# Mutating a minibinder against an archaeal adenylate kinase

Target, an archaeal adenylate kinase: MEKILFTGPPGSGKGTQAKLLKKYGYIHLSSGDLIRNSKDSVIVDYRENGGYVKGKFLLDELIFKMLNEEISKFPENSKGYILDGFVRNIKQAKDAKKRRLLDKVFYFIINKNTSIERRMKRKEERTDDKPESMESRLEVYKKETEPILEYLKENFEFYSVDASHTIEEIHKEVKRILKLD

Starting design, a minibinder of 64 residues: MPRIERADNAYAQFSEIYRELKERGADAYLLYILWDIEDDEDLSDEEKIELFEFFYYYFLYSNQ

The predicted pose of the binder on its target:
Amino acid sequence: MEKILFTGPPGSGKGTQAKLLKKYGYIHLSSGDLIRNSKDSVIVDYRENGGYVKGKFLLDELIFKMLNEEISKFPENSKGYILDGFVRNIKQAKDAKKRRLLDKVFYFIINKNTSIERRMKRKEERTDDKPESMESRLEVYKKETEPILEYLKENFEFYSVDASHTIEEIHKEVKRILKLD
Amino acid sequence: MPRIERADNAYAQFSEIYRELKERGADAYLLYILWDIEDDEDLSDEEKIELFEFFYYYFLYSNQ
């Protein structure tokens, strides 16, 4: 089974590209999908504790537990999975290596202006979702996630993908790297 | 504990909770999870709103 991480800034299109690979047998794992599949037990625990979380625990440990639980459901003959997000800092990257969650990393390269443009086109524009808000989100990405790219290059099979192209052109490049078609 | 009013739609709820948690010092990982939920095309607005509220109260209670 292939174990793949898609990473990149907001607006890089990594989720769209992961979904396009479903027809080749890859399972797309996003934060939304992961939480949806486990939401009843998590929501029930929250409600039963009166909106209280007993004891301290780290959010990334909760997410990792939910991720492992979901992966354990995959048939052994599965083509593979694509983690869309999840590895956002150095601790998570080291945990992913230690736990053998990943073999391959795809880094989707996009500049700030293209990231903002794509976000606005994908979503119905709202008065609250301004370019300045996207710039703030991109700066968080730049500060927290970009520094881990050297670690990812050194520890996994690493591919950079120019995400400034069309959806179809990017998909063709991803397929070429994965030796699909 | 501050209660947050449920908004009319997922984007409005996201915007309010994201801003509030950022001001309260939520780390980047939590903020990314909120972004991933808001961007998820397979979640309904109601599912997104419930998840935004869950992470809001998770943060507040974890920092008591």

The site on the kinase combined a hydrophobic patch (Ile35, Val42, Tyr46, Leu59 and Ile63) with a positively charged region (Lys14, Arg88, Arg119, Arg122, Lys123 and Arg137). Of the binder's three helices, helix 3 lay along the patch, helix 2 spanned both regions, and helix 1 reached a flank around target Asp129.

All structures and binding effects described here were computed, and none was measured. In each round, a script applied several mutations together to the working design, meaning the best binder up to that point.

## The hydrophobic and acidic residues of helix 2

Round 1 introduced Y29A and L30I, which appeared to compromise predicted binding. Binder Tyr29 had rested against target Leu59, Asp60, Arg88 and Gln92, and binder Leu30 had also touched that leucine. Alanine cannot fill the space of an aromatic ring, so lost packing was a plausible cause, although the variant could not be placed reliably on the target.

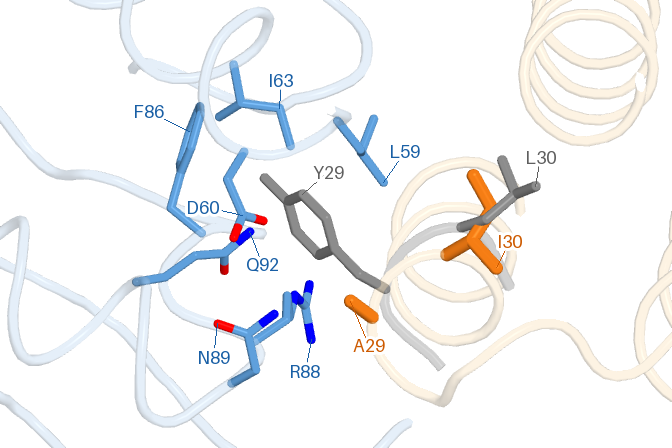
Y29A and L30I near target Leu59, Asp60, Arg88 and Gln92, with old side chains in gray, new ones in orange and target residues in blue. These views use one predicted model apiece and draw its polar contacts as dashes; some don't hold up in repeat predictions, and the text doesn't count them.

Round 2 combined D36K, D39W, E50Y and Y61G, and predicted affinity was far lower than the working design's. Binder Asp36 and Asp39 had formed salt bridges with target Arg88 and Arg119, respectively. Binder Tyr61 had lain against target Tyr52, while binder Glu50 had no stable partner. No dependable complex emerged, but removing two paired acids and putting lysine near an arginine probably spoiled the charge match.

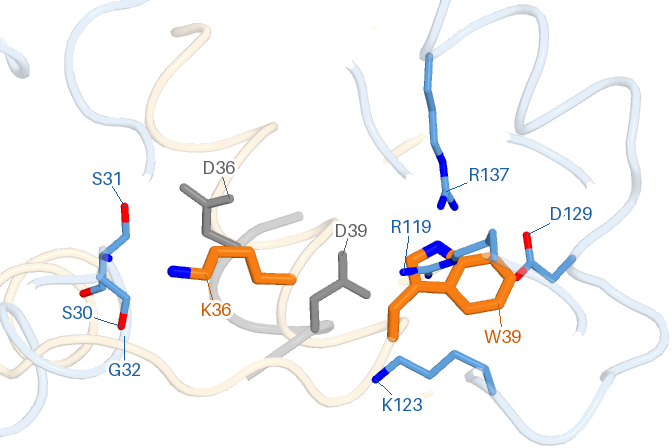
D39W and D36K, with the variant overlaid on the earlier pose, near target Ser31, Arg119, Lys123 and Arg137.

With I33L and E41R in round 3, binding was expected to be poorer. Binder Ile33 had nestled against target Leu59 and Ile63, and binder Glu41 had only grazed target Lys19 and Arg122. The new arrangement was uncertain. Leucine's different branching may have fitted less well, or the added arginine may have been repelled by its basic neighbours.

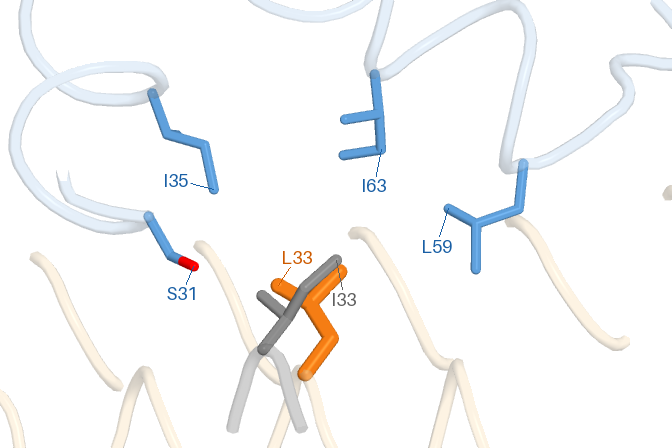
I33L beside target Ser31, Ile35, Leu59 and Ile63.

In round 4, L30Q and E38Q appeared to weaken modelled binding severely. The first put a polar amide where leucine had met target Leu59. The second neutralized an acid that had paired with target Arg119 and Lys123. Either loss could have mattered, and there was no trustworthy structure to distinguish them.

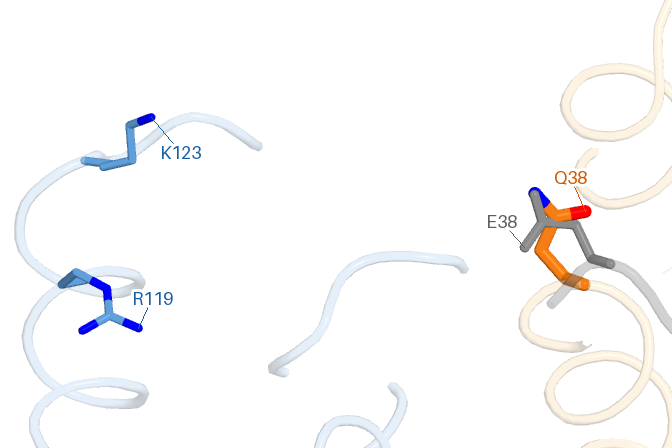
E38Q beside target Arg119 and Lys123.

## Packing across helices 2 and 3

Round 5 brought L51N, F54D, Y61H and Q64E, and computed affinity was lower. Binder Leu51 had contacted target Ile35, binder Phe54 had covered target Val42 and Tyr46, and binder Tyr61 had met target Tyr52. Binder Gln64 had no lasting contact. The variant's position was unresolved, but burying asparagine and aspartate against a hydrophobic patch would probably be costly, since both must shed water.

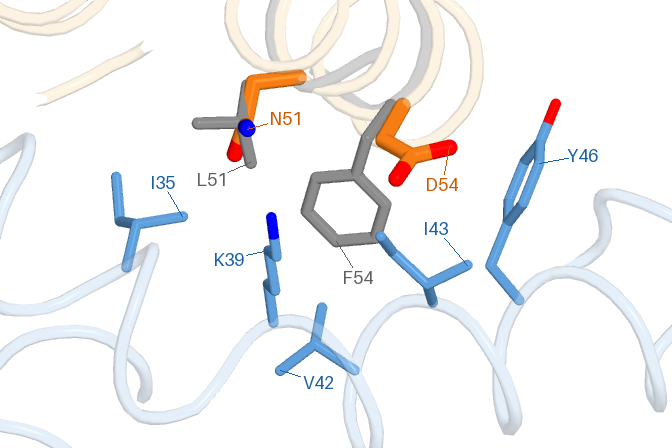
F54D and L51N, with the variant overlaid on the earlier pose, near target Ile35, Val42 and Tyr46.

With L30W, Y32F and D42N in round 6, binding was predicted to be comparable, and the working design was unchanged. The binder shifted, its Trp30 still touching target Leu59. Binder Phe32 stayed against target Arg88 and Tyr141, but lacked tyrosine's hydrogen bonds to target Thr145 and the nearby backbone. D42N removed a negative charge near target Asp33, and binder Asp36 gained a salt bridge to target Lys14. Gains and losses may have cancelled.

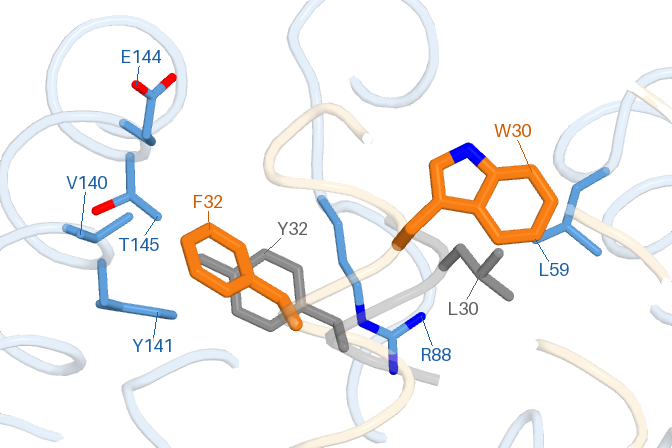
Y32F and L30W among target Leu59, Arg88, Tyr141 and Thr145.

Round 7 tested I33V, E50Q and F54Y, which appeared to reduce predicted binding. Valine shortened the side chain facing target Leu59 and Ile63, while tyrosine added a hydroxyl to the ring facing target Val42 and Tyr46. Binder Glu50 had no consistent contact to lose. Poorer hydrophobic fit was a reasonable inference, though no reliable complex was available to support it.

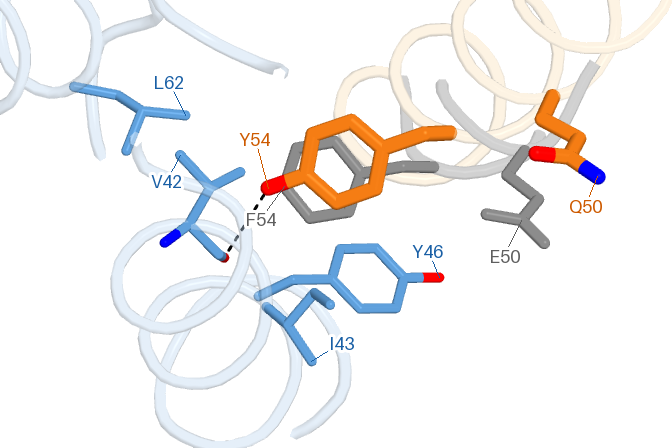
F54Y and E50Q near target Val42, Ile43, Tyr46 and Leu62.

The round 8 variant carried E38V, L43A and F55W, and its modelled affinity was lower. It gave up the acid paired with target Arg119 and Lys123, trimmed a leucine lying on target Gly32 and Arg36, and enlarged the ring against target Ile35 and Leu59. Lost attraction, a cavity or crowding could each have contributed, but how this variant would sit remained unclear.

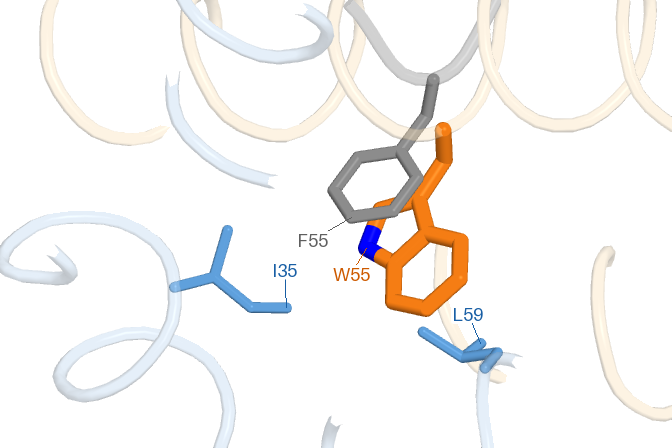
F55W beside target Ile35 and Leu59.

With F14H, Y32Q, L51I and S62A in round 9, binding was expected to be better, and this variant became the working design. Binder Gln32 kept contact with target Arg88 and Val140 and, unlike the earlier phenylalanine, preserved a hydrogen bond to target Thr145. Binder Ile51 still met target Ile35, and binder His14 had no steady partner.

Where binder Ser62 had merely brushed target Lys56, alanine lay against target Phe57 and hydrogen-bonded through its backbone to target Tyr46. Elsewhere, binder Tyr18 gained a hydrogen bond to target Glu132, and binder Asp40 no longer sat close to the like-charged target Asp33. These changes may have helped together, but no single mutation could be credited.

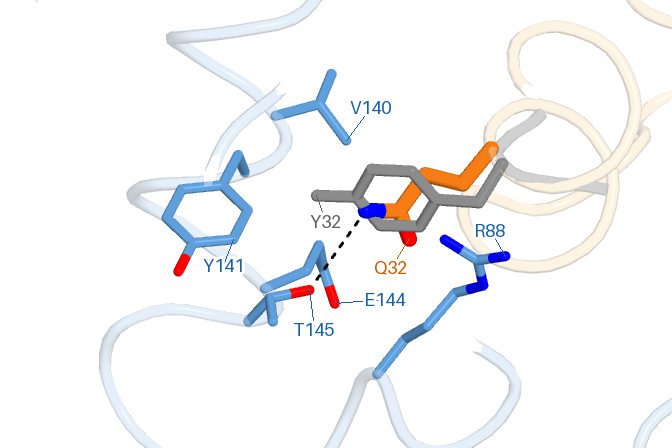
Y32Q among target Arg88, Val140, Tyr141 and Thr145.

Round 10 applied A28E, Y29W, E38M and F55M, which appeared to damage predicted binding greatly. A28E put an acid where alanine had touched target Glu144, inviting repulsion. Y29W replaced a well-surrounded tyrosine that now also hydrogen-bonded to the backbone of target Phe86. The methionines replaced side chains resting on target Pro131 and on target Ile35 and Leu59. With no credible placement for the variant, the cause stayed tentative.

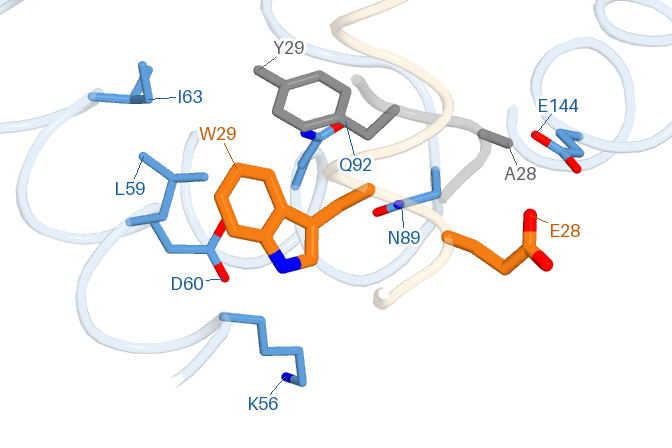
Y29W and A28E near target Leu59, Asp60, Gln92 and Glu144.

## Helix 1 and the charged flank

Round 11 paired S15R with W35D, and computed affinity was far lower. Binder Ser15 had scarcely reached target Asp129, whereas binder Trp35 had spread across target Glu132, Arg137 and Val140. The new contacts could not be established. Losing the large ring may have been costly in this particular sequence, but the added arginine could also have been responsible.

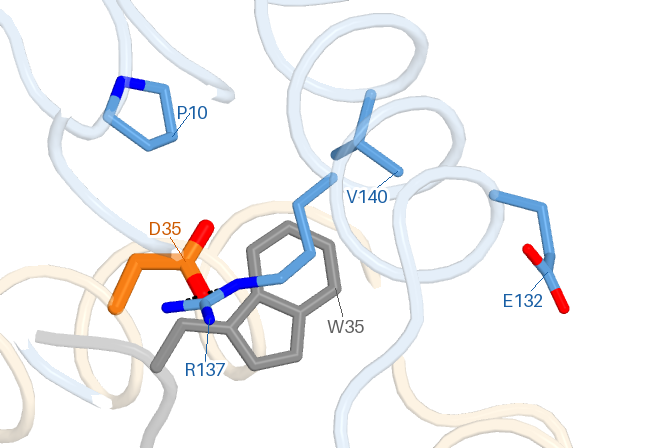
W35D near target Pro10, Glu132, Arg137 and Val140.

With Y11F, D39E, E47K and A62M in round 12, binding was predicted to be far poorer. Binder Phe11 kept tyrosine's contact with target Asp128 and added target Arg126 and Asp129. However, binder Glu39 retained only the salt bridge to target Arg137, losing target Arg119, and binder Lys47 touched target Arg36 without the former charge pairing. Binder Met62 met target Lys56 in place of target Tyr46 and Phe57. The lost polar interactions may have outweighed the new packing. Even a swap that conserves charge changes a side chain's reach.

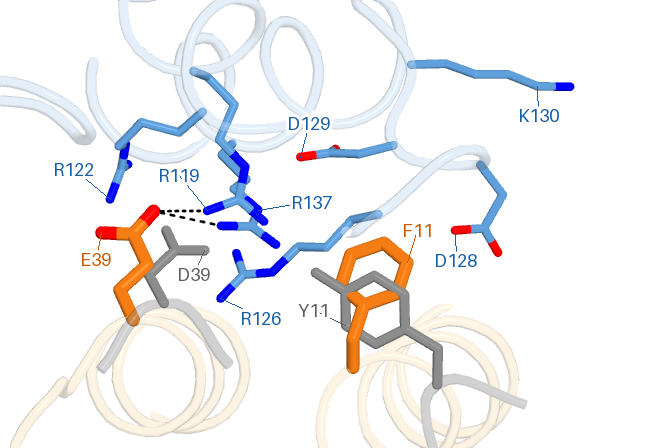
Y11F and D39E among target Arg119, Arg126, Asp128, Asp129 and Arg137.

In round 13, E38D, D40N and E53G appeared neutral for modelled binding and were not adopted. Binder Asp38 stayed against target Pro131 and added salt bridges to target Lys130 and Arg137, while binder Asn40 and Gly53 made only glancing contacts. Meanwhile, binder Tyr29 lost its hold on target Phe86, and binder Ile33 parted from target Ile63. Those losses possibly offset the new charge pairs.

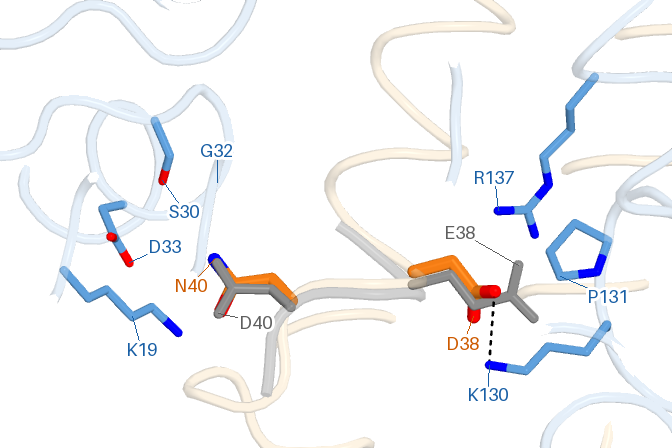
E38D and D40N near target Asp33, Lys130, Pro131 and Arg137.

## The middle of helix 2

Round 14 combined Y11D, I33Q and W35D, and predicted affinity was far lower. Binder position 11 left target Asp128 and formed a salt bridge with target Arg126. Binder Gln33 exchanged hydrophobic contacts for a hydrogen bond to target Ser31, and binder Asp35 paired with target Arg137. These new links may not have repaid the removal of three large side chains, along with the lost hydrogen bonds from binder Tyr18 and Tyr29.

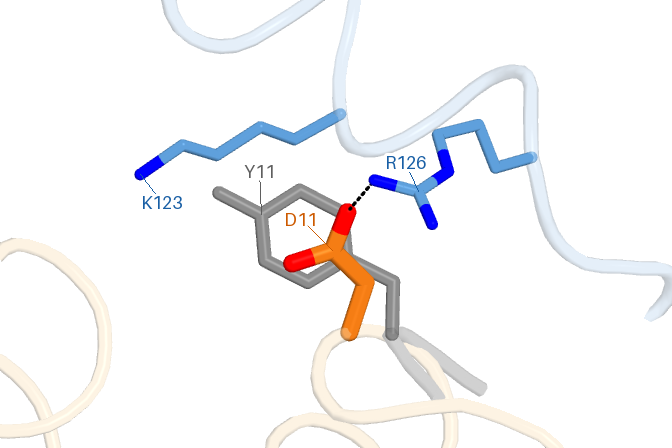
Y11D beside target Lys123 and Arg126, with the old binder overlaid on the new pose.

With M1F, W35D and E53G in round 15, binding was expected to be better, and all three entered the working design. The binder shifted on the kinase. Its Asp35 touched target Pro10 in place of tryptophan's former partners, and its Phe1 lost methionine's contact with target Ile43. Binder position 53, previously unengaged, made a backbone hydrogen bond to target Tyr46. Binder His14 and Tyr18 settled against target Arg137, and binder Arg19 paired with target Asp129.

W35D had twice been part of much poorer variants, and E53G part of a neutral one. The benefit therefore seemed to depend on the combination, perhaps because helix 1 took over packing that the tryptophan had supplied.

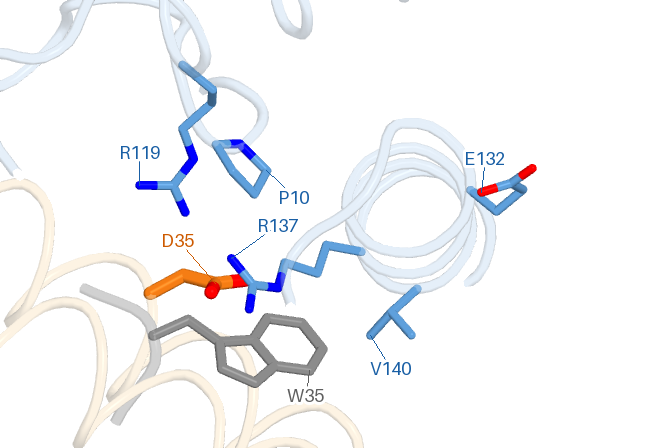
W35D among target Pro10, Arg119, Glu132, Arg137 and Val140.

Round 16 introduced I33Q and I37T, which appeared to boost predicted binding and were carried forward. After the preceding shift, binder Ile33 had been only loosely engaged. Glutamine there hydrogen-bonded to target Ser31 and reached target Ile63, while binder Thr37 only skimmed the serine on which isoleucine had rested. Binder Ser15 gained a hydrogen bond to target Arg119, and binder Tyr29 regained one to the backbone of target Phe86, although some salt bridges disappeared. I33Q may have been easier to accommodate than in round 14 because little hydrophobic packing remained to sacrifice.

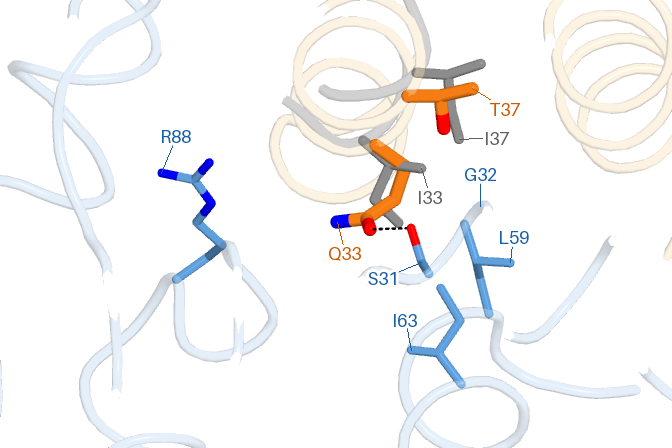
I33Q and I37T near target Ser31, Gly32, Leu59, Ile63 and Arg88.

## The whole interface

The round 16 design was the best overall, with a confidently modelled interface and far better predicted binding than the start. It carried M1F, F14H, Y32Q, I33Q, W35D, I37T, L51I, E53G and S62A.

Final design: FPRIERADNAYAQHSEIYRELKERGADAYLLQQLDDTEDDEDLSDEEKIEIFGFFYYYFLYANQ

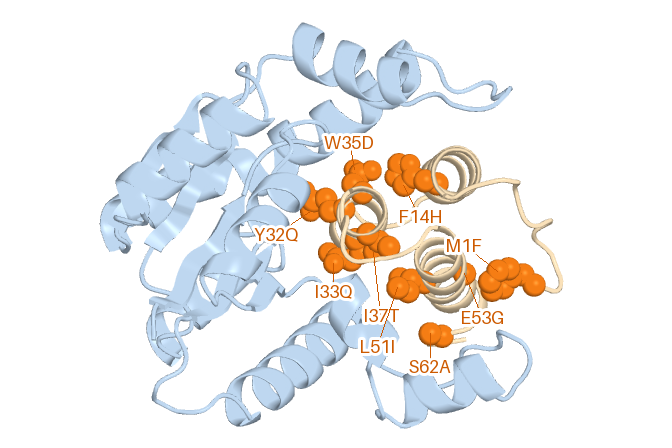
The final complex, with the target in pale blue, the binder in pale orange and side chains that differ from the start as orange spheres.

Because no mutation was tested alone, the lessons rested on combinations. Against the target's hydrophobic patch and its rim, the predictions favored aromatic side chains at binder positions 29, 54, 55, 58 and 61, with hydrophobic ones at 30 and 51. Tyrosine suited position 29 by offering both a packing surface and a hydrogen bond.

Facing the target's basic residues, they favored acids: binder Asp36 for target Lys14 and Arg88, binder Glu38 for target Arg119 and Arg122, and binder Glu47 for target Arg36, with aspartate retained at binder position 39. Glutamines at binder positions 32 and 33 supplied hydrogen bonds to target Thr145 and Ser31, while binder Tyr11, His14, Ser15 and Tyr18 held the flank around target Arg119, Asp129 and Arg137.

The predictions disfavored combinations that removed or reversed the paired acids, resized binder Tyr29, or put polar side chains at binder positions 30, 51 and 54. Binder Gln33 and Asp35 were favored only in some combinations, so both are best judged together with the surrounding sequence and pose.